A nanobody against a helical site on a putative aldolase

A glutamine, offering a polar amide on a helical surface rich in alanine, was the most distinctive residue of this site. The target was a putative 4-hydroxy-4-methyl-2-oxoglutarate aldolase from Gammaproteobacteria, and the binder was a nanobody, numbered sequentially along its chain. All structures and binding effects described here were computed, and only experiments could confirm them.

Target sequence: MTTESVPVALIDAYRGIAASTIGHVLQEGHIHGLPPLVADVHIVGRVTTAQIHAPDGGVLRDALIASQPGDVLVVANSGEANCACWGELRTIAARIKGLTGVVIDGPVTDVRALRTLGLPIFCSGVSAYTTRPLGEQGTVNVPVTIRGVRVQPGDLLVADDDGIYVLSPQQAGELLARLQSKEAADATRRAELQARLDQLVGS

Starting nanobody: QVQLVETGGGLVQPGGSLRLSCTASGFVFSLMLMTWYRQAPGKQRELVAVILADGSGANYTDSVRGRFTISRDNTKNMVYLQMNSLKPEDTAVYYCNVGGYRSWGQGTQVTVSS

A model of the two together, with the target as the first chain:
């Protein structure tokens, strides 16, 4: 039970791990096709989930209430694909709640506001067609499938401009040392290559 | 809350040695990569060394390889930088950091002058 939720210590350790570094090691757990709305992001957090059936997005209020500071909310959709379930007001509520970010299998709306509110949002696009707060369908904190990837509450999520990786708490623990070793080696190699580049361009 | 406190800097002659220390708190130290960076006036902060969480390996940039040694004591939550054969080019504020965090401590000034 406690091993089903990633501990804070592992979340902290993964803040130094790029999504692409995980991609060198794991073939599974990569959520494709959901780029960040605002570039230059890197987030690490414990997953909480919601399943919606667009155009019903009402359960997202319950998902925000159930979440904890530092969480990443992952929203799966079994309904209409071009219906935005996330906009300005939910973003403000997420910021108040202290969410680290959100991953939406679908479009978002209110994009001008979203770009300034400072919450990392991964989504498929933008739509003016939006969900309604019907509250007749949906679940919170259950396993979901998002773009072919099974995601469970308590998983570790690492996401940046290159993509999104989800690891179980056990995977996160088992892979940490290997991922950190690669990050350390890459850091020194990057510094060496940058110095050679600087010599060529005279900076 | 993550806190990093660097000490051990000072004024030293070329060829001399200094040992920097960093006390770390606010996280499980034994799980984290630790790094030393340095920043000379008017320059970008640059990597100096990285040490693996269990201390089993370390990496250095070419400018310090062979002269500097990074180490850690996981029982005391400390990381160290032993700096030998110091050159004027090593003059900088030195910072330790924990992997993935963008917050910095005050740093410790190292000045190498004849």
């Amino acid at each position: 039970m406690t091993t089903e939720s990633v501990p804070v210590a592992l979340i902290d350790a993964y803040r130094g791990i790029a999504a692409s570094t995980i991609g060198h090691v794991l073939q599974e757990g990569h959520i494709h096709g959901l780029p960040p709305l605002v570039a230059d992001v890197h987030i690490v957090g414990r997953v909480t989930t919601a399943q919606i059936h667009a155009p019903d997005g009402g359960v997202l209020r319950d998902a925000l209430i159930a979440s904890q500071p530092g969480d990443v909310l992952v929203v799966a959709n079994s309904g209409e694909a071009n219906c935005a379930c996330w906009g300005e007001l939910r973003t403000i509520a997420a910021r108040i709640k202290g969410l680290t970010g959100v991953v939406i299998d679908g479009p978002v709306t209110d994009v001008r506001a979203l770009r300034t509110l400072g919450l990392p949002i991964f989504c498929s696009g933008v739509s003016a067609y939006t969900t309604r707060p019907l509250g007749e369908q949906g679940t919170v904190n259950v396993p979901v499938t998002i773009r072919g990837v099974r995601v469970q509450p308590g998983d570790l999520l690492v996401a940046d401009d290159d993509g999104i990786y989800v690891l179980s708490p056990q995977q996160a623990g088992e892979l940490l040392a290997r991922l950190q070793s690669k990050e350390a080696a890459d850091a020194t190699r990057r510094a060496e290559l940058q110095a050679r580049l600087d010599q060529l361009v005279g900076s | 809350q993550v806190q990093l406190v660097e000490t051990g800097g000072g004024l030293v002659q070329p060829g001399g040695s200094l040992r920097l220390s960093c006390t770390a708190s606010g996280f499980v130290f034994s799980l984290m990569l630790m790094t030393w960076y340095r920043q000379a006036p008017g320059k970008q902060r640059e990597l100096v060394a990285v040490i693996l969480a269990d201390g089993s390996g370390a990496n250095y940039t070419d400018s310090v390889r062979g002269r500097f040694t990074i180490s850690r004591d996981n029982t005391k939550n400390m990381v160290y930088l032993q700096m030998n054969s110091l050159k004027p080019e090593d003059t900088a504020v030195y910072y330790c950091n924990v992997g993935g965090y963008r917050s910095w401590g005050q740093g410790t000034q190292v000045t190498v002058s004849s």

In the starting model, the nanobody's CDR1 and CDR3 loops met the target's Ala9 to Arg15 stretch. CDR1, CDR2 and the framework lay along a second stretch, from target Gln180 to Glu192. Each variant was built on the best design so far, called the current lead, and compared with it.

1. L33N/G99K was predicted to strengthen binding and became the current lead. In CDR1, Leu33 had rested against target Gln180 and Ala184, whereas Asn33 stayed against Gln180 and hydrogen-bonded to its backbone. In CDR3, Gly99 had scarcely reached the target, but Lys99 lay across target Gly16 and formed a salt bridge with Glu183. Either new polar bond may have outweighed the loss of two packing contacts elsewhere in CDR1.

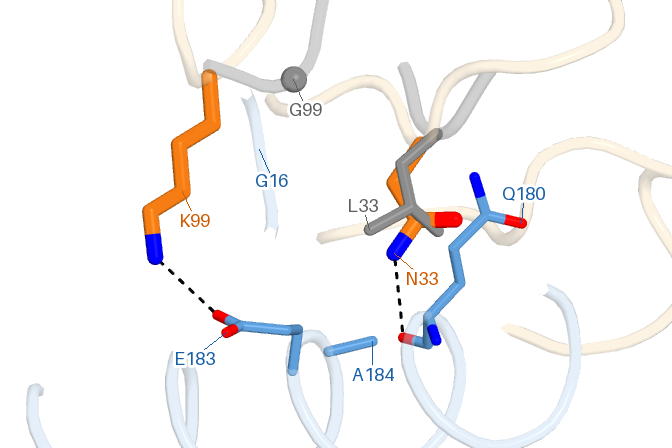
L33N/G99K with target Gly16, Gln180, Glu183 and Ala184, showing old side chains in gray, new ones in orange and target residues in blue. Each close-up shows one of several predicted models, with close polar atoms joined by dashes; the text follows the consensus of the predictions, so the two can differ.

2. L31F/G100S/Y101W scored far below the current lead. No reliable bound structure emerged, so the cause remained uncertain. In the lead, Leu31 of CDR1 touched target Ala9 and Tyr101 of CDR3 touched Arg15, while Gly100 only grazed the surface. All three replacements added bulk, which may have been hard to accommodate.

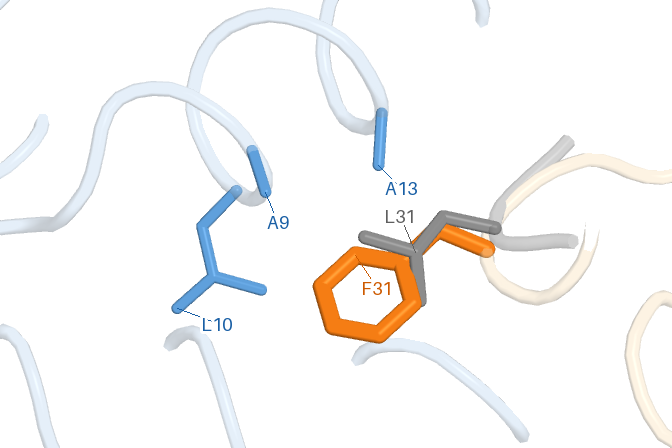
L31F beside target Ala9, Leu10 and Ala13.

3. L31T/N33L/L52F was expected to reduce affinity sharply. Thr31 kept a backbone hydrogen bond to target Gln180 but lost the contact with Ala9, and Leu33 gave up the hydrogen bond that Asn33 had made. In CDR2, Phe52 extended its packing from target Ser181 to Ala184. That contact and a few gained elsewhere apparently did not offset the CDR1 losses.

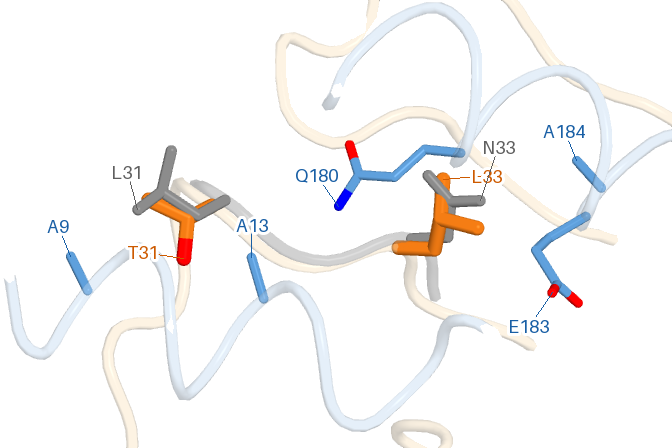
L31T/N33L with target Ala9, Ala13, Gln180 and Ala184.

4. With L52R/N59F/Y101F, predicted affinity was much lower. Arg52 traded packing on target Ser181 for a hydrogen bond. Phe59, in CDR2, covered target Ala184 and Ala185 as well as Thr188, and Phe101 met both Asp12 and Arg15. Framework Asp62, however, lost a backbone hydrogen bond to target Glu192. The bulkier CDR2 may have shifted the nanobody, but the contacts did not clearly explain so large a drop.

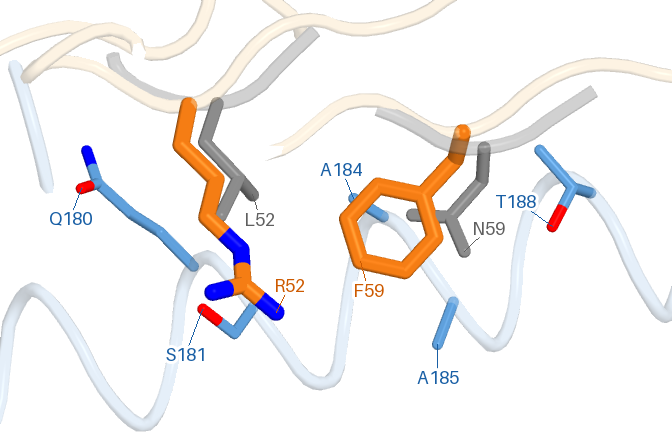
N59F/L52R with target Ser181, Ala184, Ala185 and Thr188.

5. L31F/G100T/Y101L was predicted to weaken binding greatly. Phe31 added target Ala13 to its contact with Ala9, showing that a ring could fit there in the model, and Thr100 reached target Arg15. Leu101, unlike the tyrosine, made no lasting contact. Losing an aromatic face against the arginine was one plausible cost.

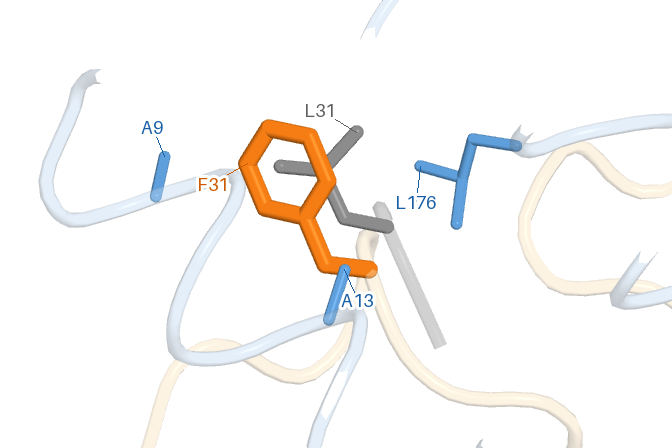
L31F among target Ala9, Ala13 and Leu176.

6. Predicted binding was far weaker for M32F/N33L/K99F. Phe32 in CDR1 added target Asp12 to the Ala13 contact of Met32, and Leu33 regained Ala184 but lost its hydrogen bond. Phe99 lay against target Glu183 and Ala187 with no salt bridge, while Tyr101 left Arg15. Nonpolar packing seemed a poor substitute for the two polar bonds, especially beside a carboxylate.

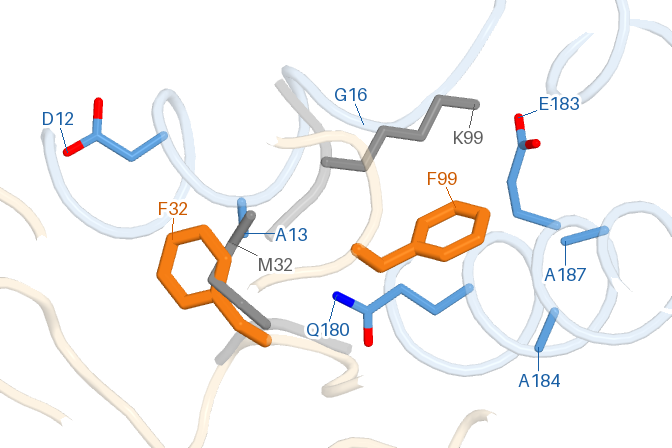
K99F/M32F with target Asp12, Ala13, Glu183 and Ala187.

7. L31S/N59Q left predicted affinity about the same, and the current lead was kept. Ser31 touched target Ala13 instead of Ala9 and preserved the backbone bond to Gln180, which needs no particular side chain. Gln59 reached target Ala184 and Ala185 in addition to Thr188, and the nanobody's Arg102 gained a salt bridge with target Asp40. The mutations were either both tolerated or offset each other.

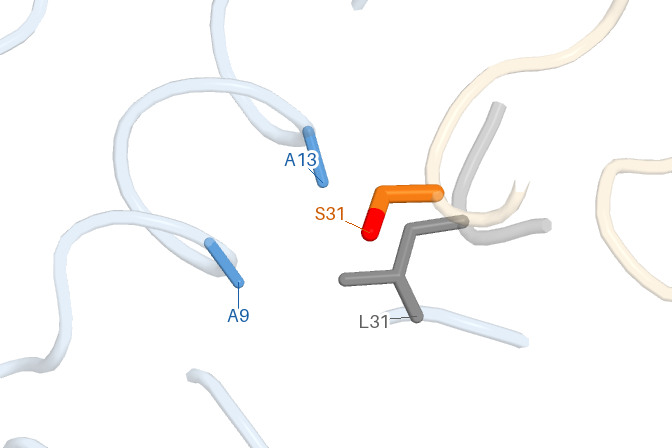
L31S next to target Ala9 and Ala13.

8. L52A/K99L scored below the current lead. Ala52 no longer reached target Ser181, and Leu99 replaced the salt bridge with simple packing against Glu183 and Ala184. The nanobody's Asn33, Val50 and Asn59 also lost packing along that helix. Despite gains around target Ala9 and Asp12, the hold on the second stretch appeared to have loosened.

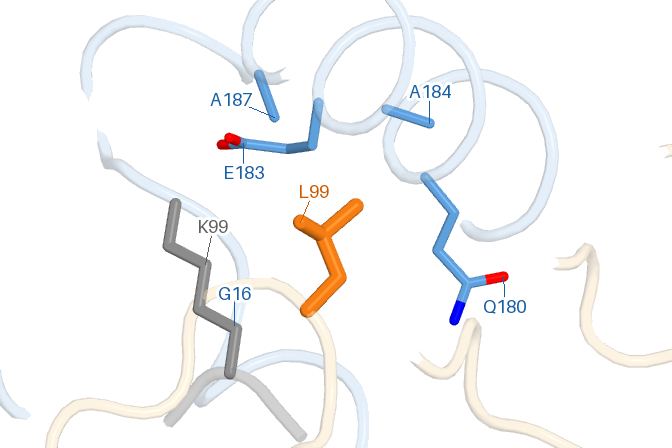
L52A/K99L, showing the K99L mutation near target Gly16, Glu183 and Ala184.

9. V28I/A53P/R102N was expected to enhance affinity, and all three mutations were carried forward. Ile28 in CDR1, one carbon larger than valine, turned a glancing contact with target Ala9 into real packing. Pro53 in CDR2 did the same at target Gln180 and may also have stiffened its loop. Position 102 in CDR3 made no lasting contact before or after. The gain probably came from closing small gaps, though no mutation was tested alone.

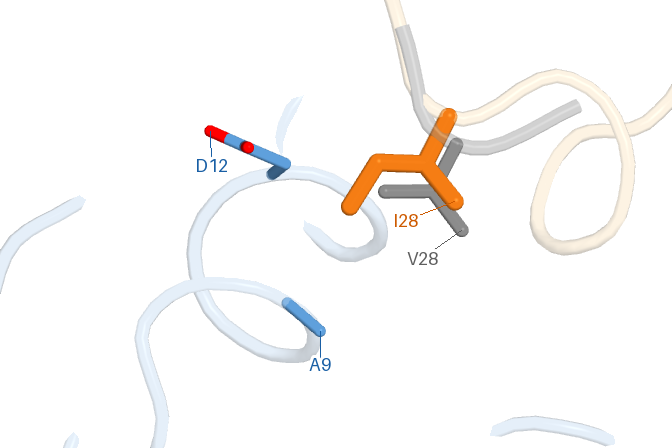
V28I beside target Ala9 and Asp12.

10. I28L/P53E/K99R scored far below the current lead and gave no dependable model of the complex. It altered the side chains that had met target Ala9, Gln180 and Glu183. Arginine kept the positive charge at position 99, but its broad guanidinium group may not have fitted where lysine did. The other two mutations could equally have been responsible.

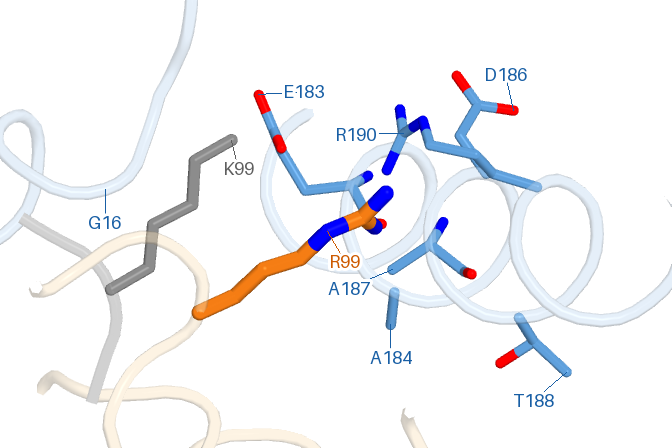
K99R, laid onto the earlier design's pose, with target Gly16, Glu183, Asp186 and Ala187.

11. For L31I/N33D/G100K, predicted affinity fell steeply. The binding geometry was too uncertain to assign contacts. In the lead's arrangement, Asp33 would have lacked the amide donor with which Asn33 bonded to target Gln180, and would have placed negative charge near Glu183. Lys100 might also have been repelled by target Arg15, and Ile31 added a branch close to the backbone.

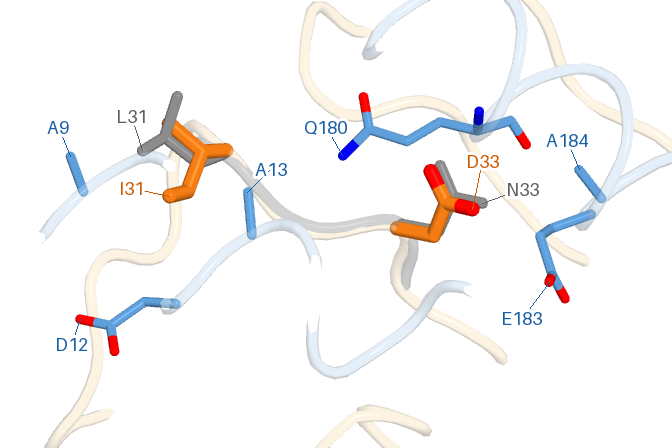
N33D/L31I, superimposed on the earlier design's pose, with target Ala9, Ala13, Gln180 and Glu183.

12. Predicted binding was stronger with L31M/M32N/D54G, which became the current lead. Flexible Met31 spanned target Ala9 and Ala13 and kept the backbone bond to Gln180. Asn32 exchanged packing on Ala13 for a hydrogen bond to target Asp12. The nanobody's Ile28 and Tyr101 also gained hydrogen bonds to Asp12, while position 54 in CDR2 still made no stable contact. This network around the aspartate was a likely source of the gain.

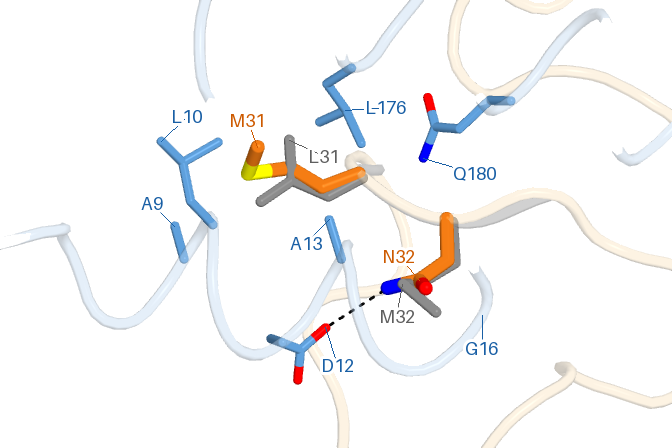
L31M/M32N with target Ala9, Asp12, Ala13 and Gln180.

13. I28V/N59W/Y101W was predicted to weaken binding severely, and no trustworthy complex was obtained. The variant shortened the side chain against target Ala9 and removed the tyrosine that had bonded to Asp12 and leaned on Arg15. It also put a large indole where Asn59 had met target Ala184 and Thr188. Lost bonding and crowding were both possible causes.

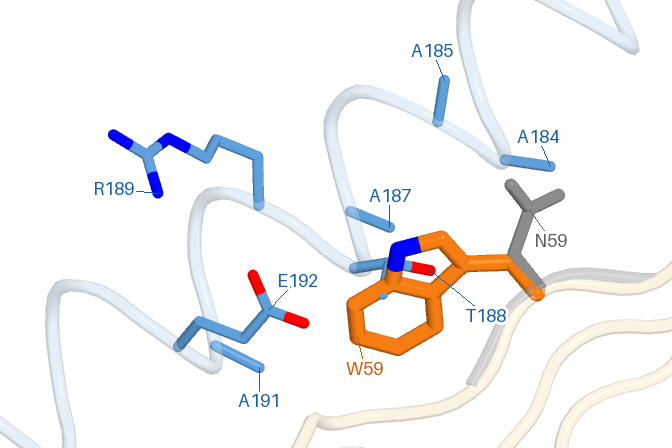
N59W, placed on the earlier design's pose, with target Ala184, Ala187, Thr188 and Ala191.

14. M31R/L52Y/P53I was expected to reduce affinity greatly. Its placement on the target could not be established. Arg31 would have brought a charge to the nonpolar patch of target Ala9 and Ala13, while Tyr52 and Ile53 would have enlarged the side chains against Ser181 and Gln180. Any of these might have disturbed a close fit.

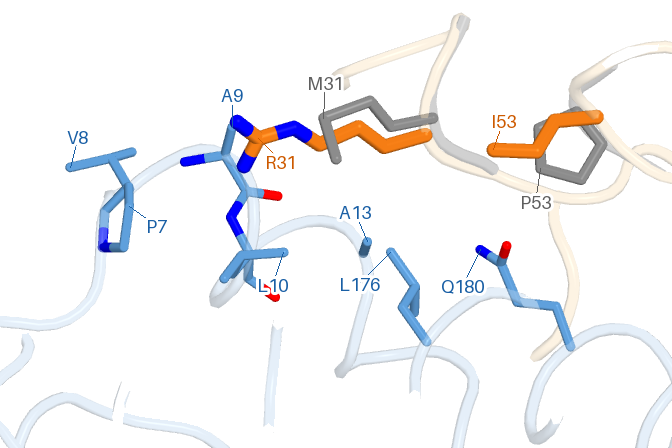
M31R/P53I, overlaid on the earlier design's pose, with target Ala9, Ala13, Leu176 and Gln180.

15. F27D/K99R gave a much lower predicted affinity, with no convincing bound structure. Phe27 of CDR1 had only brushed target Asp12, but an aspartate there could have repelled it or unsettled the loop. Arginine at position 99 had now featured in two steep declines, which suggested, without proving, that the bridge to target Glu183 suited lysine specifically.

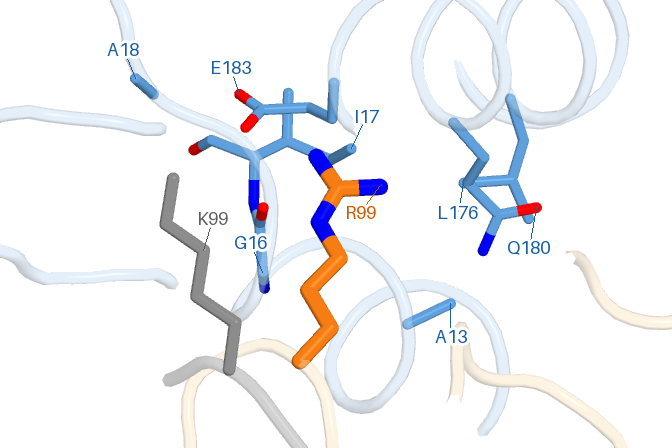
K99R, laid onto the earlier design's pose, with target Ala13, Gly16, Gln180 and Glu183.

16. M31L/P53A/Y101R scored far below the current lead, and its binding mode was unresolved. Leu31 and Ala53 had both been present in earlier leads, so suspicion fell mainly on Arg101. It would have replaced the tyrosine's bonds to target Asp12 and set a positive charge beside Arg15, although the two reversions may have contributed.

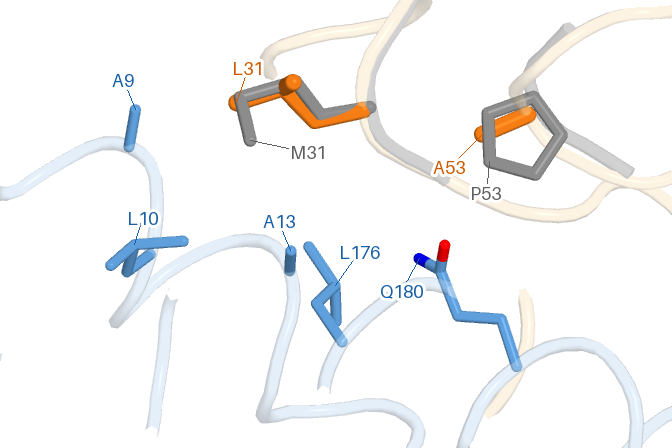
M31L/P53A, set on the earlier design's pose, with target Ala9, Ala13 and Gln180.

The best design overall was variant 12, which carried V28I/L31M/M32N/L33N/A53P/D54G/G99K/R102N. Its predicted binding was far stronger than that of the starting nanobody, and its interface was modelled with confidence.

Final nanobody: QVQLVETGGGLVQPGGSLRLSCTASGFIFSMNNMTWYRQAPGKQRELVAVILPGGSGANYTDSVRGRFTISRDNTKNMVYLQMNSLKPEDTAVYYCNVKGYNSWGQGTQVTVSS

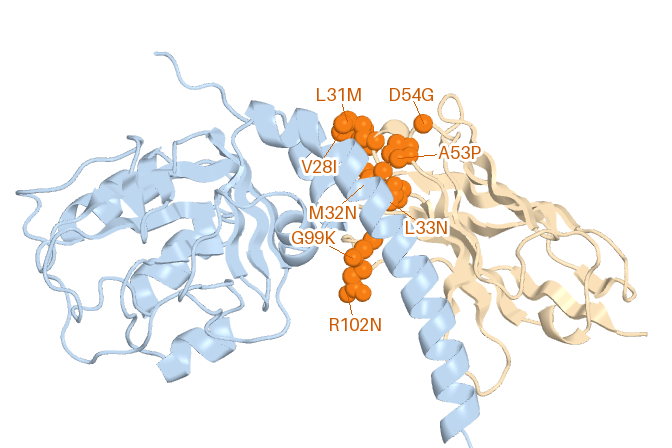
The final complex, with the target in pale blue, the nanobody in pale orange and side chains that differ from the start as orange spheres.

The predictions favored a binder that paired the target's polar groups and covered its alanines with moderately sized side chains. Target Asp12 took hydrogen bonds from the nanobody's Asn32, Tyr101 and the backbone of Ile28, with the tyrosine ring also resting on Arg15. Target Gln180 was held by the amide of Asn33, the backbone of residue 31 and packing from Pro53. Target Glu183 and Glu192 were paired with positive charges, from Lys99 and framework Arg65 respectively. Around these bonds, the nanobody's Ile28 and Met31 covered the Ala9 and Ala13 patch, while Leu47, Val50, Leu52 and Asn59 lined the helix from Ser181 to Thr188.

The predictions disfavored replacing the nanobody's Asn33, Lys99, Tyr101 or Leu52, even with close relatives, and disfavored aromatic rings at position 59. Because mutations always came in groups, these preferences remained inferences. Added packing alone was a poor guide, and the models favored it when the polar bonds stayed intact.